Changing an antibody's side chains against a DUF4268 protein

The target was a DUF4268 domain-containing protein from Chryseobacterium, possibly a single domain of it, and the binder was an antibody Fv.

Target sequence: MSYKFKKISYSAPNIEPLWQYGVEVSDKTISALEHIESWSWTSEEVQNMLDEINSITNKDFEYSVEVGHLLIVADKEETHLFNLLNREQKKADIIWSTEKFVQFLKDFKDFLQKNGR

Starting heavy and light chains: VH: DVQLQESGPSLVKPSQTLSLTCSVTGDSIYAYGWSWIRKFPGNRLEYMGFVGNKRKTGYNPSLKSRISITRDTSKNQYYLDLNSVTTEDTATYYCANGLFLYWGQGTLVTVSA VL: DIVLTQSPATLSVTPGNSVSLSCRASQSVANYLHWYQQKSHESPRLLIKYASDRDSGIPSRFSGSGSGTDFTLSINSVETEDFGMYFCQQSFGKNLTFGGGTKLEIK

A model of the two together, with the target as the first chain:
Amino acid sequence: MSYKFKKISYSAPNIEPLWQYGVEVSDKTISALEHIESWSWTSEEVQNMLDEINSITNKDFEYSVEVGHLLIVADKEETHLFNLLNREQKKADIIWSTEKFVQFLKDFKDFLQKNGR
Amino acid sequence: DVQLQESGPSLVKPSQTLSLTCSVTGDSIYAYGWSWIRKFPGNRLEYMGFVGNKRKTGYNPSLKSRISITRDTSKNQYYLDLNSVTTEDTATYYCANGLFLYWGQGTLVTVSA
Amino acid sequence: DIVLTQSPATLSVTPGNSVSLSCRASQSVANYLHWYQQKSHESPRLLIKYASDRDSGIPSRFSGSGSGTDFTLSINSVETEDFGMYFCQQSFGKNLTFGGGTKLEIK
Repeated sequence: MSYKFKKISYSAPNIEPLWQYGVEVSDKTISALEHIESWSWTSEEVQNMLDEINSITNKDFEYSVEVGHLLIVADKEETHLFNLLNREQKKADIIWSTEKFVQFLKDFKDFLQKNGR
Repeated sequence: DVQLQESGPSLVKPSQTLSLTCSVTGDSIYAYGWSWIRKFPGNRLEYMGFVGNKRKTGYNPSLKSRISITRDTSKNQYYLDLNSVTTEDTATYYCANGLFLYWGQGTLVTVSA
Repeated sequence: DIVLTQSPATLSVTPGNSVSLSCRASQSVANYLHWYQQKSHESPRLLIKYASDRDSGIPSRFSGSGSGTDFTLSINSVETEDFGMYFCQQSFGKNLTFGGGTKLEIK
């Protein structure tokens, strides 16, 4: 596996944890995927994304992860992931088939559910 | 290159609504969320909020009851509306992309009777 | 909100010398900490993203380090064009926040 899901808190001792949900990446060619990490993920939000991707017709699916630093753009064939802090890029940081991205989202949803999200 | 330009009034009276426009030009508009930031006298920067593509706004909790950020994709513009302003809202207002790679030139708005 | 405390508030330096600017977060922000420069009458300019990654076109004399709560911006051999304000900014929390800034001025 080139990545694995993670749940982590960066809170100092004696501070209530703010749990983050995301991925740890071992393949550096997809390091931008780590920018999916957020405190706000729920399985319902991921399911909404899956439903919208399944209903793509003429208009691309677009989704920003927290304040816009990772942008997801998908059509029926390809999903492009953009790290919006990469000023030099004219292309996506990651290009996956939409089928592969859908499987990633299904797996992420399962991970979130197992963690009570 | 992405370019952002703020426009709107430089003087607003207390209790009125401050309305600003950000005009965006360049070749990367679809890839960005759009933010407003302000700089108070004394060099304090404050994130106000953003509007994303199609589905998401996020606002600074201290402004949540008074702020609206909206977008008109046909004009490549997005807008700030800040209701019920006071003299404490006097600041230089910047528009920026979502993680502040590209900033407008800034526009000073003074709130005064 | 996550509070970012920058120190010192003002730093006077002779060109050619090196300096370090500190940013401390009230809780961990992992590596979601970014540095901006703002000169008089200009808009802020991104220098360092994700604690240590220089933005395109930023001179190599600028470097960032740290993770979690303690971050440092280093300027090796300060040049006259480097004087101005420096801000840290975090993108980890529910609300984005900036530090109060460090003014870098000529000694």

The site spanned a helix bearing His35, strand residues such as Tyr10 and Gln20, and loops carrying His69, Leu85 and Arg87. Antibody residues are labelled heavy or light and numbered sequentially along each chain; unlabelled residues are the target's. All structures and binding effects here were computed, not measured.

Variant 1. Light Y32F removed the hydroxyl from a CDR-L1 tyrosine that grazed Glu34, His35, Glu37 and His69. Following this change, the complex was predicted to be less stable, and the starting design was kept. The variant could not be placed reliably, but these polar neighbours may prefer a ring that can hydrogen-bond.

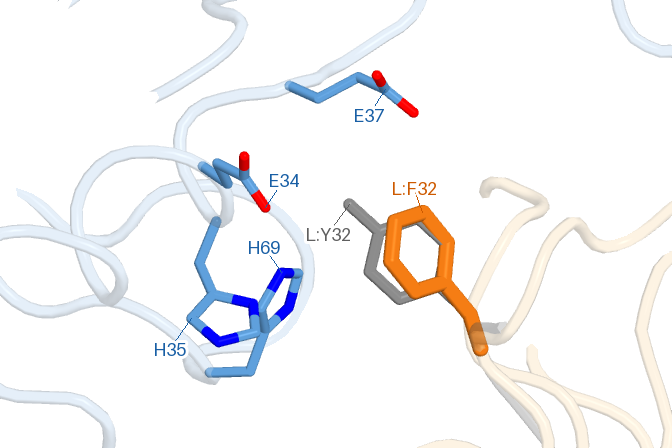
Light Y32F laid onto the earlier pose near Glu34, His35, Glu37 and His69, with the old side chain gray, the new one orange and target residues blue. Here and below, any dashes link polar atoms that lie close in one sampled model; the description keeps to bonds found in a majority of the models.

Variant 2. Heavy A31I enlarged a CDR-H1 alanine that brushed Leu71 and Leu84. The computed binding outlook was positive, and this became the best design so far. The isoleucine made no steady contact, and heavy Tyr32 lost its packing on Leu84, so the contacts did not explain the gain.

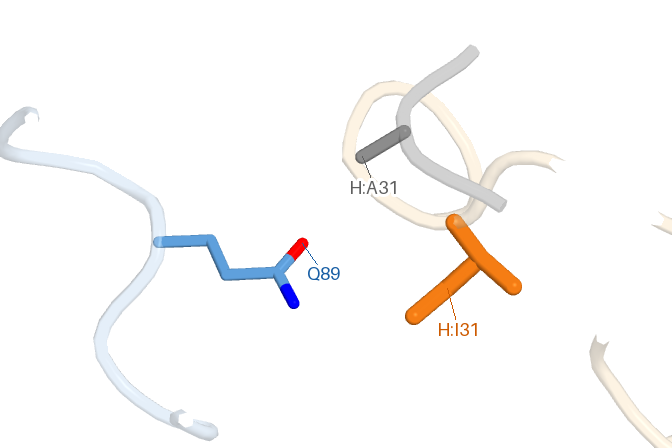
Heavy A31I near Gln89, with the old binder laid onto the new pose.

Variant 3. Light S28G stripped the side chain from a CDR-L1 serine at the edge of Tyr10. The modelled grip was about as tight as before, and the change was not kept. Glycine grazed Tyr10 and Ser11, suggesting that the serine had contributed little.

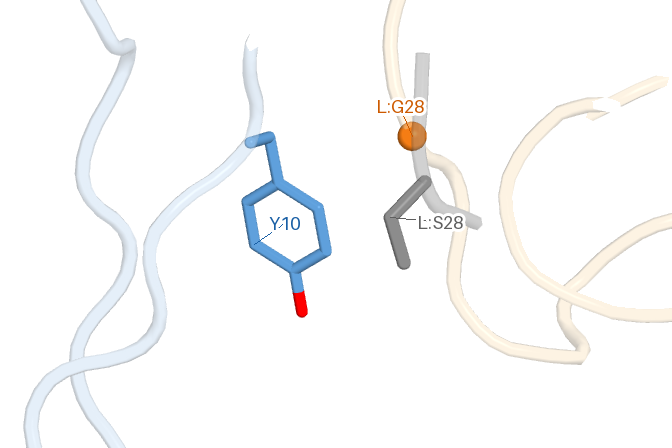
Light S28G beside Tyr10.

Variant 4. Heavy Y32I replaced a CDR-H1 ring resting on Leu71, while light S91V replaced a CDR-L3 serine that packed against and hydrogen-bonded to His69. Adding the pair was expected to weaken binding, and it was discarded. No dependable pose emerged. Valine lacks serine's hydroxyl and isoleucine lacks tyrosine's flat face, so either could have been responsible.

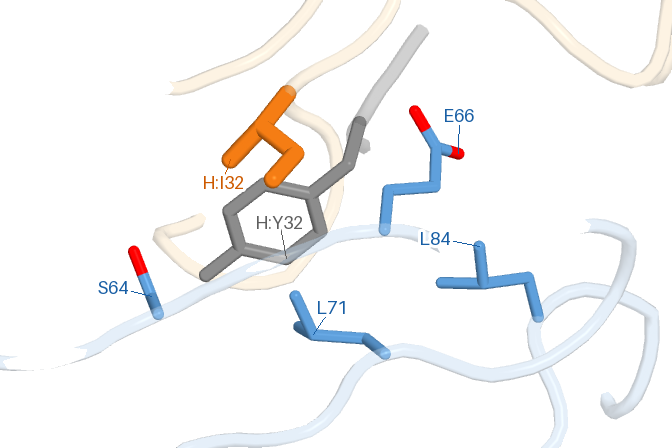
Heavy Y32I with Ser64, Glu66, Leu71 and Leu84.

Variant 5. Light F92I exchanged a CDR-L3 ring that lay against Tyr10, Gln20 and Glu37. The resulting complex was predicted to be about equally stable, so the best design so far stood. Isoleucine still packed on Tyr10 and made a backbone hydrogen bond to Gln20, while heavy Gly33 lost its backbone bond to Glu66. An aromatic ring seemed optional here.

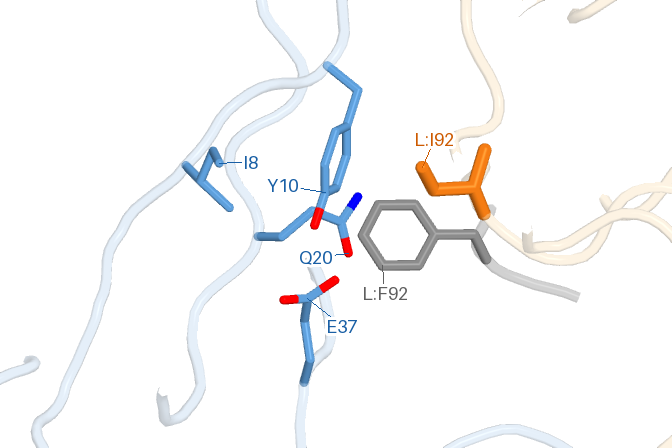
Light F92I among Ile8, Tyr10, Gln20 and Glu37.

Variant 6. Heavy L99I reshaped a CDR-H3 leucine nestled against His69, Leu84 and Leu85, and light S91T added a methyl to the serine bonded to His69. The predicted outlook was strongly negative, and neither change was kept. The binding pose was uncertain. Both new residues branch next to the backbone, which may have crowded His69, though their effects were not separated.

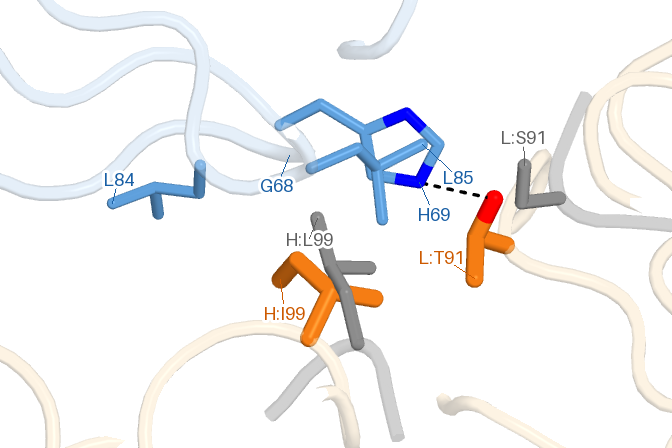
Heavy L99I and light S91T around Gly68, His69, Leu84 and Leu85.

Variant 7. Light Y32W enlarged a tyrosine that now hydrogen-bonded to His35 and Glu37 and packed on both, as well as on Ser38 and His69. The computed grip was far looser, and tyrosine stayed. No convincing pose was found. Tryptophan, like phenylalanine, offers a ring without a hydroxyl, which suggested that aromatic character alone was not enough against this helix.

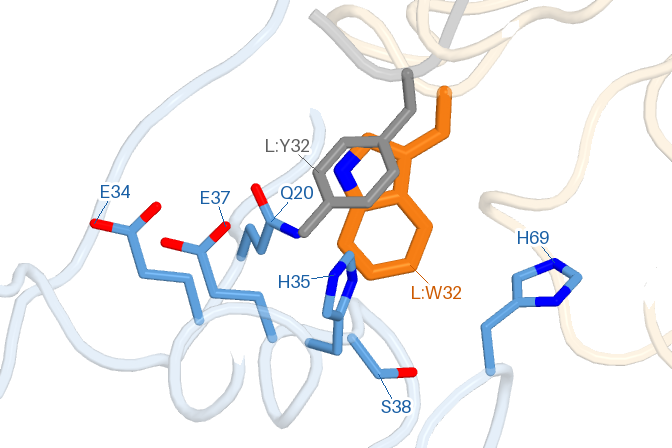
Light Y32W among Gln20, Glu34, His35, Glu37, Ser38 and His69.

Variant 8. Heavy K56R replaced a CDR-H2 lysine that skimmed Val65, and light S28G again removed the serine beside Tyr10. Together they were expected to tighten binding, and both were carried forward. Arginine formed a salt bridge with Glu52 and packed on Val65, while glycine only brushed Tyr10. Since light S28G alone had been neutral, arginine, with its longer reach, was the likelier source of the gain.

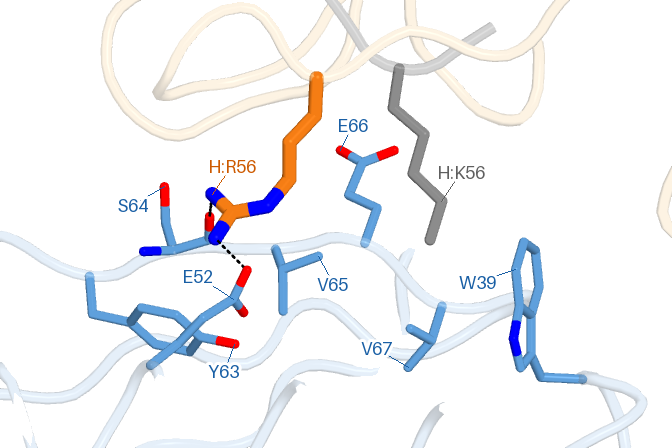
Heavy K56R with Trp39, Glu52 and the stretch from Tyr63 to Val67.

Variant 9. Light Y32W was tried on this updated design, where the tyrosine still bonded to His35 and Glu37 and leaned on Ser38 and His69. The complex was predicted to be much less stable, and the change was dropped. Again no pose could be trusted, so the improvement elsewhere apparently could not offset losing this tyrosine.

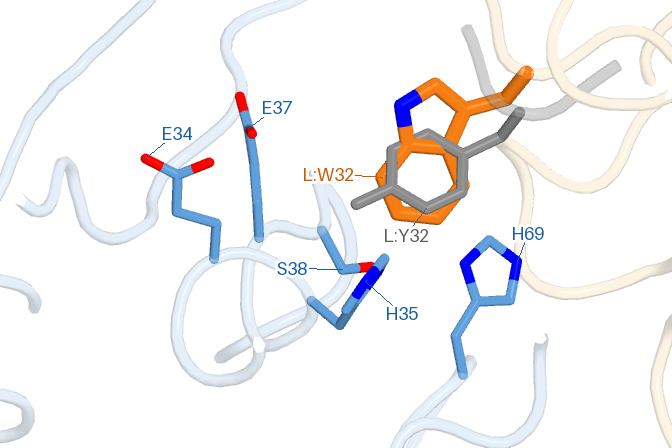
Light Y32W beside Glu34, His35, Glu37, Ser38 and His69.

Variant 10. Light Y50L and light D55Q both altered CDR-L2. The tyrosine had packed on His35, His69 and Leu85 and hydrogen-bonded to His69 and Asn83; the aspartate had formed a salt bridge with Arg87. The modelled outlook was sharply negative, and the pair was rejected. Leucine retained only Leu85, and the uncharged glutamine merely grazed Glu88. Heavy Leu101 also lost Leu85, although light Ser91 gained a backbone bond to His69. The lost polar contacts probably mattered, but neither change could be blamed alone.

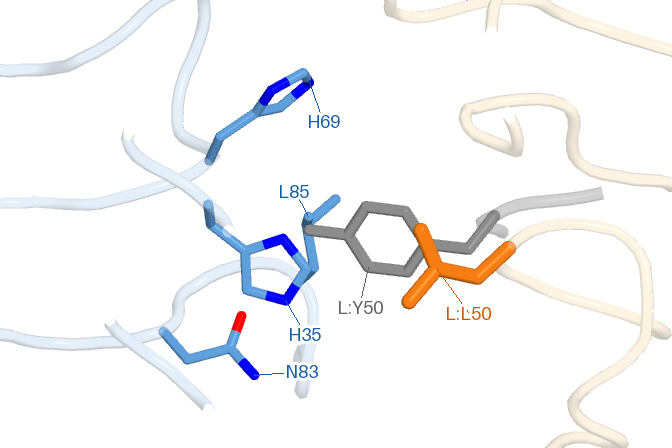
Light Y50L with His35, His69, Asn83 and Leu85.

Variant 11. Heavy Y32L replaced a ring now just brushing Glu66, and light Y50F removed the hydroxyl from the tyrosine bonded to His69 and Asn83. The predicted grip was much looser, and both tyrosines were retained. The variant had no reliable pose. Losing the light Tyr50 hydroxyl was a plausible cause shared with variant 10, but the heavy change could also have contributed.

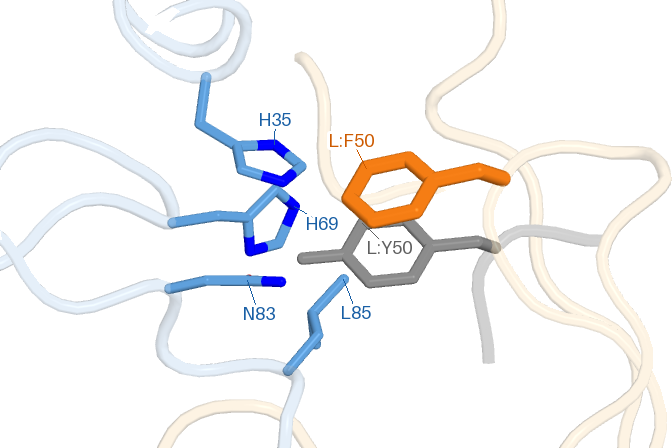
Light Y50F beside His35, His69, Asn83 and Leu85.

Variant 12. Heavy K54R replaced a CDR-H2 lysine that grazed Glu62, and light A30G trimmed a CDR-L1 alanine with no steady contact. Adding them was predicted to tighten binding, giving a new best design so far. Arginine packed on Glu52 and Tyr63 and formed a salt bridge with Glu52, while glycine brushed Tyr10. Light Gln27 also gained packing on Ile15, and light Phe92 on Leu18. Both the charge pairing and a closer light-chain fit may have helped.

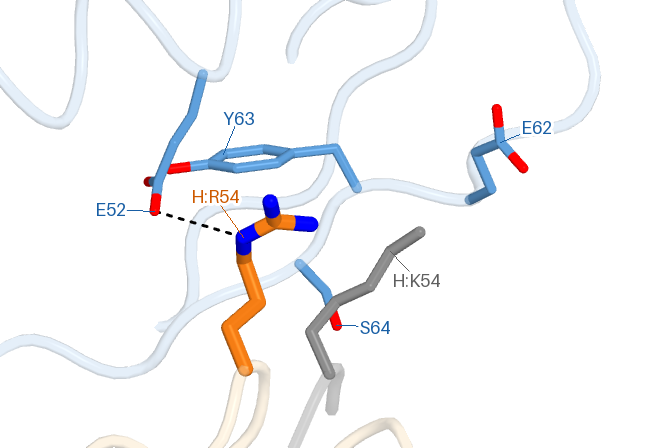
Heavy K54R near Glu52, Glu62, Tyr63 and Ser64.

Variant 13. Heavy R54K restored lysine in place of the arginine lying against Glu52 and Tyr63, and heavy L101M replaced a CDR-H3 leucine resting on Leu85 and Arg87. The complex was computed to be less stable, and neither change was kept. Methionine preserved both contacts and heavy Tyr102 gained a hydrogen bond to Arg87, but lysine hardly reached Glu52 or Tyr63. The lost salt bridge was a plausible cause, though it was not tested alone.

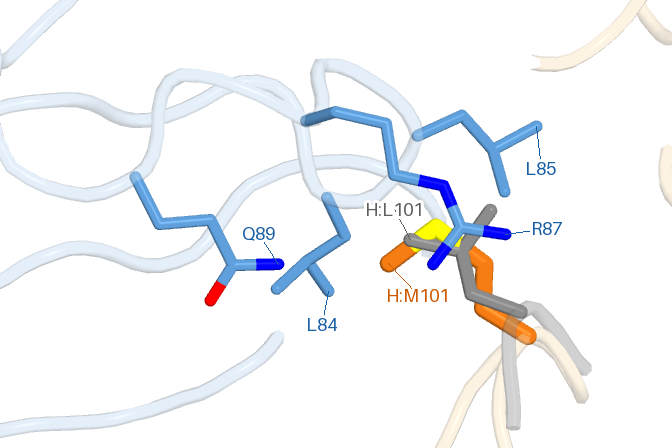
Heavy L101M with Leu84, Leu85, Arg87 and Gln89.

Variant 14. Light Y32W, at the tyrosine bonded to His35 and Glu37, was combined with light G93L, at a CDR-L3 glycine without steady contact. The predicted outlook was strongly negative, and both were discarded. The pose was unresolved. Tryptophan alone had already caused losses this large, so little could be learned about the leucine.

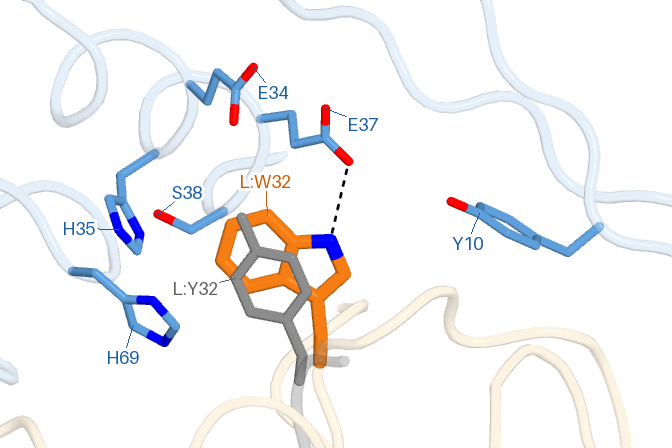
Light Y32W with Tyr10, Glu34, His35, Glu37, Ser38 and His69.

Variant 15. Heavy G33P, N53L and R56L were made together. The glycine had made a backbone hydrogen bond to Glu66, the asparagine had bonded to Ser64 and, through backbone, to Glu66, and the arginine had engaged Glu52 and Val65. The modelled grip was far looser, and the set was dropped. No credible pose remained. Proline has no backbone NH and leucine no polar side chain, so bonding along the target's strand may have been disrupted.

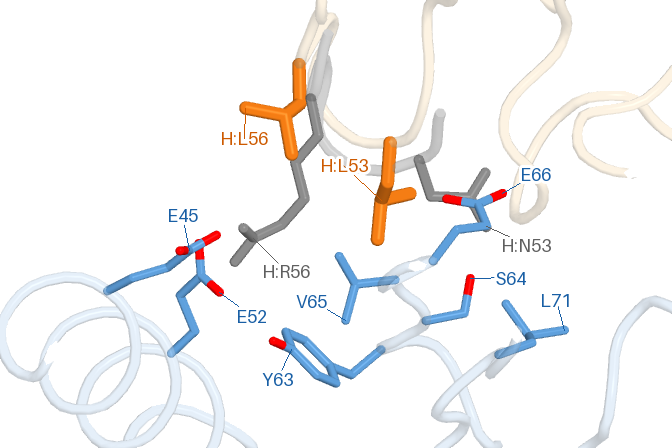
Heavy R56L and N53L laid onto the earlier pose near Glu45, Glu52, Tyr63 to Glu66, and Leu71.

Variant 16. Heavy I31L replaced an isoleucine now packed on Leu71, heavy R56L removed the arginine engaging Glu52 and Val65, and light F92I replaced the ring against Tyr10, Leu18 and Gln20. The combination was expected to tighten binding, and all three were kept. Heavy Leu31 packed on Ser64 and made a backbone bond to it, while heavy Tyr30 gained packing and a hydrogen bond to the Glu62 backbone. Light Ile92 held the ring's contacts and added Ser38. Heavy Leu56 only skimmed Glu66, and light Gln27 lost Ile15. The new CDR-H1 contacts may have outweighed the lost salt bridge, but no single change could be credited.

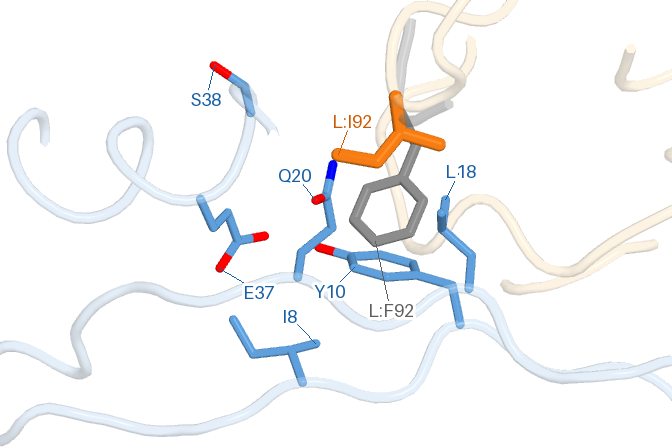
Light F92I among Ile8, Tyr10, Leu18, Gln20, Glu37 and Ser38.

Variant 16 was the best design overall, with a confidently modelled interface and far better predicted binding than the start. It carried heavy A31L, K54R and K56L, and light S28G, A30G and F92I.

Final heavy and light chains: VH: DVQLQESGPSLVKPSQTLSLTCSVTGDSIYLYGWSWIRKFPGNRLEYMGFVGNRRLTGYNPSLKSRISITRDTSKNQYYLDLNSVTTEDTATYYCANGLFLYWGQGTLVTVSA VL: DIVLTQSPATLSVTPGNSVSLSCRASQGVGNYLHWYQQKSHESPRLLIKYASDRDSGIPSRFSGSGSGTDFTLSINSVETEDFGMYFCQQSIGKNLTFGGGTKLEIK

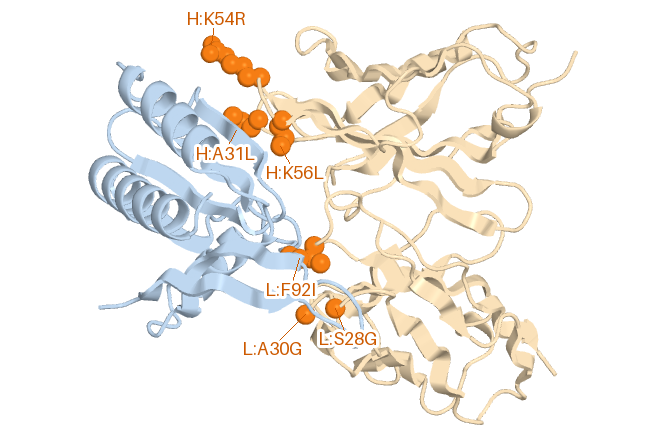
The final complex, with the target pale blue, the binder pale orange and side chains that differ from the start as orange spheres.

The predictions favored conserving the centre of the interface around His35 and His69. The clearest preference was for tyrosine at light 32, bonded to His35 and Glu37, where both phenylalanine and tryptophan lowered predicted binding. Evidence from combined changes also supported keeping light Tyr50 for His69 and Asn83, a small serine at light 91 for His69, and an acidic light Asp55 for Arg87. Heavy Leu99 and Leu101 supplied nonpolar packing around Leu85, and framework light Lys49 bonded to its backbone.

Along Glu62 to Glu66 and nearby Leu71, the predictions favored heavy Tyr30, Leu31, Tyr32, Gly33 and Asn53, a mix of packing and hydrogen bonds. Light 92 accepted either phenylalanine or isoleucine against Tyr10 and Gln20. Arginines at heavy 54 and 56 accompanied predicted gains, but neither salt bridge to Glu52 featured in the final interface. The changes to avoid were those that removed central hydroxyls or the Arg87 charge pair, added branching beside His69, or put proline where the backbone bonded to Glu66.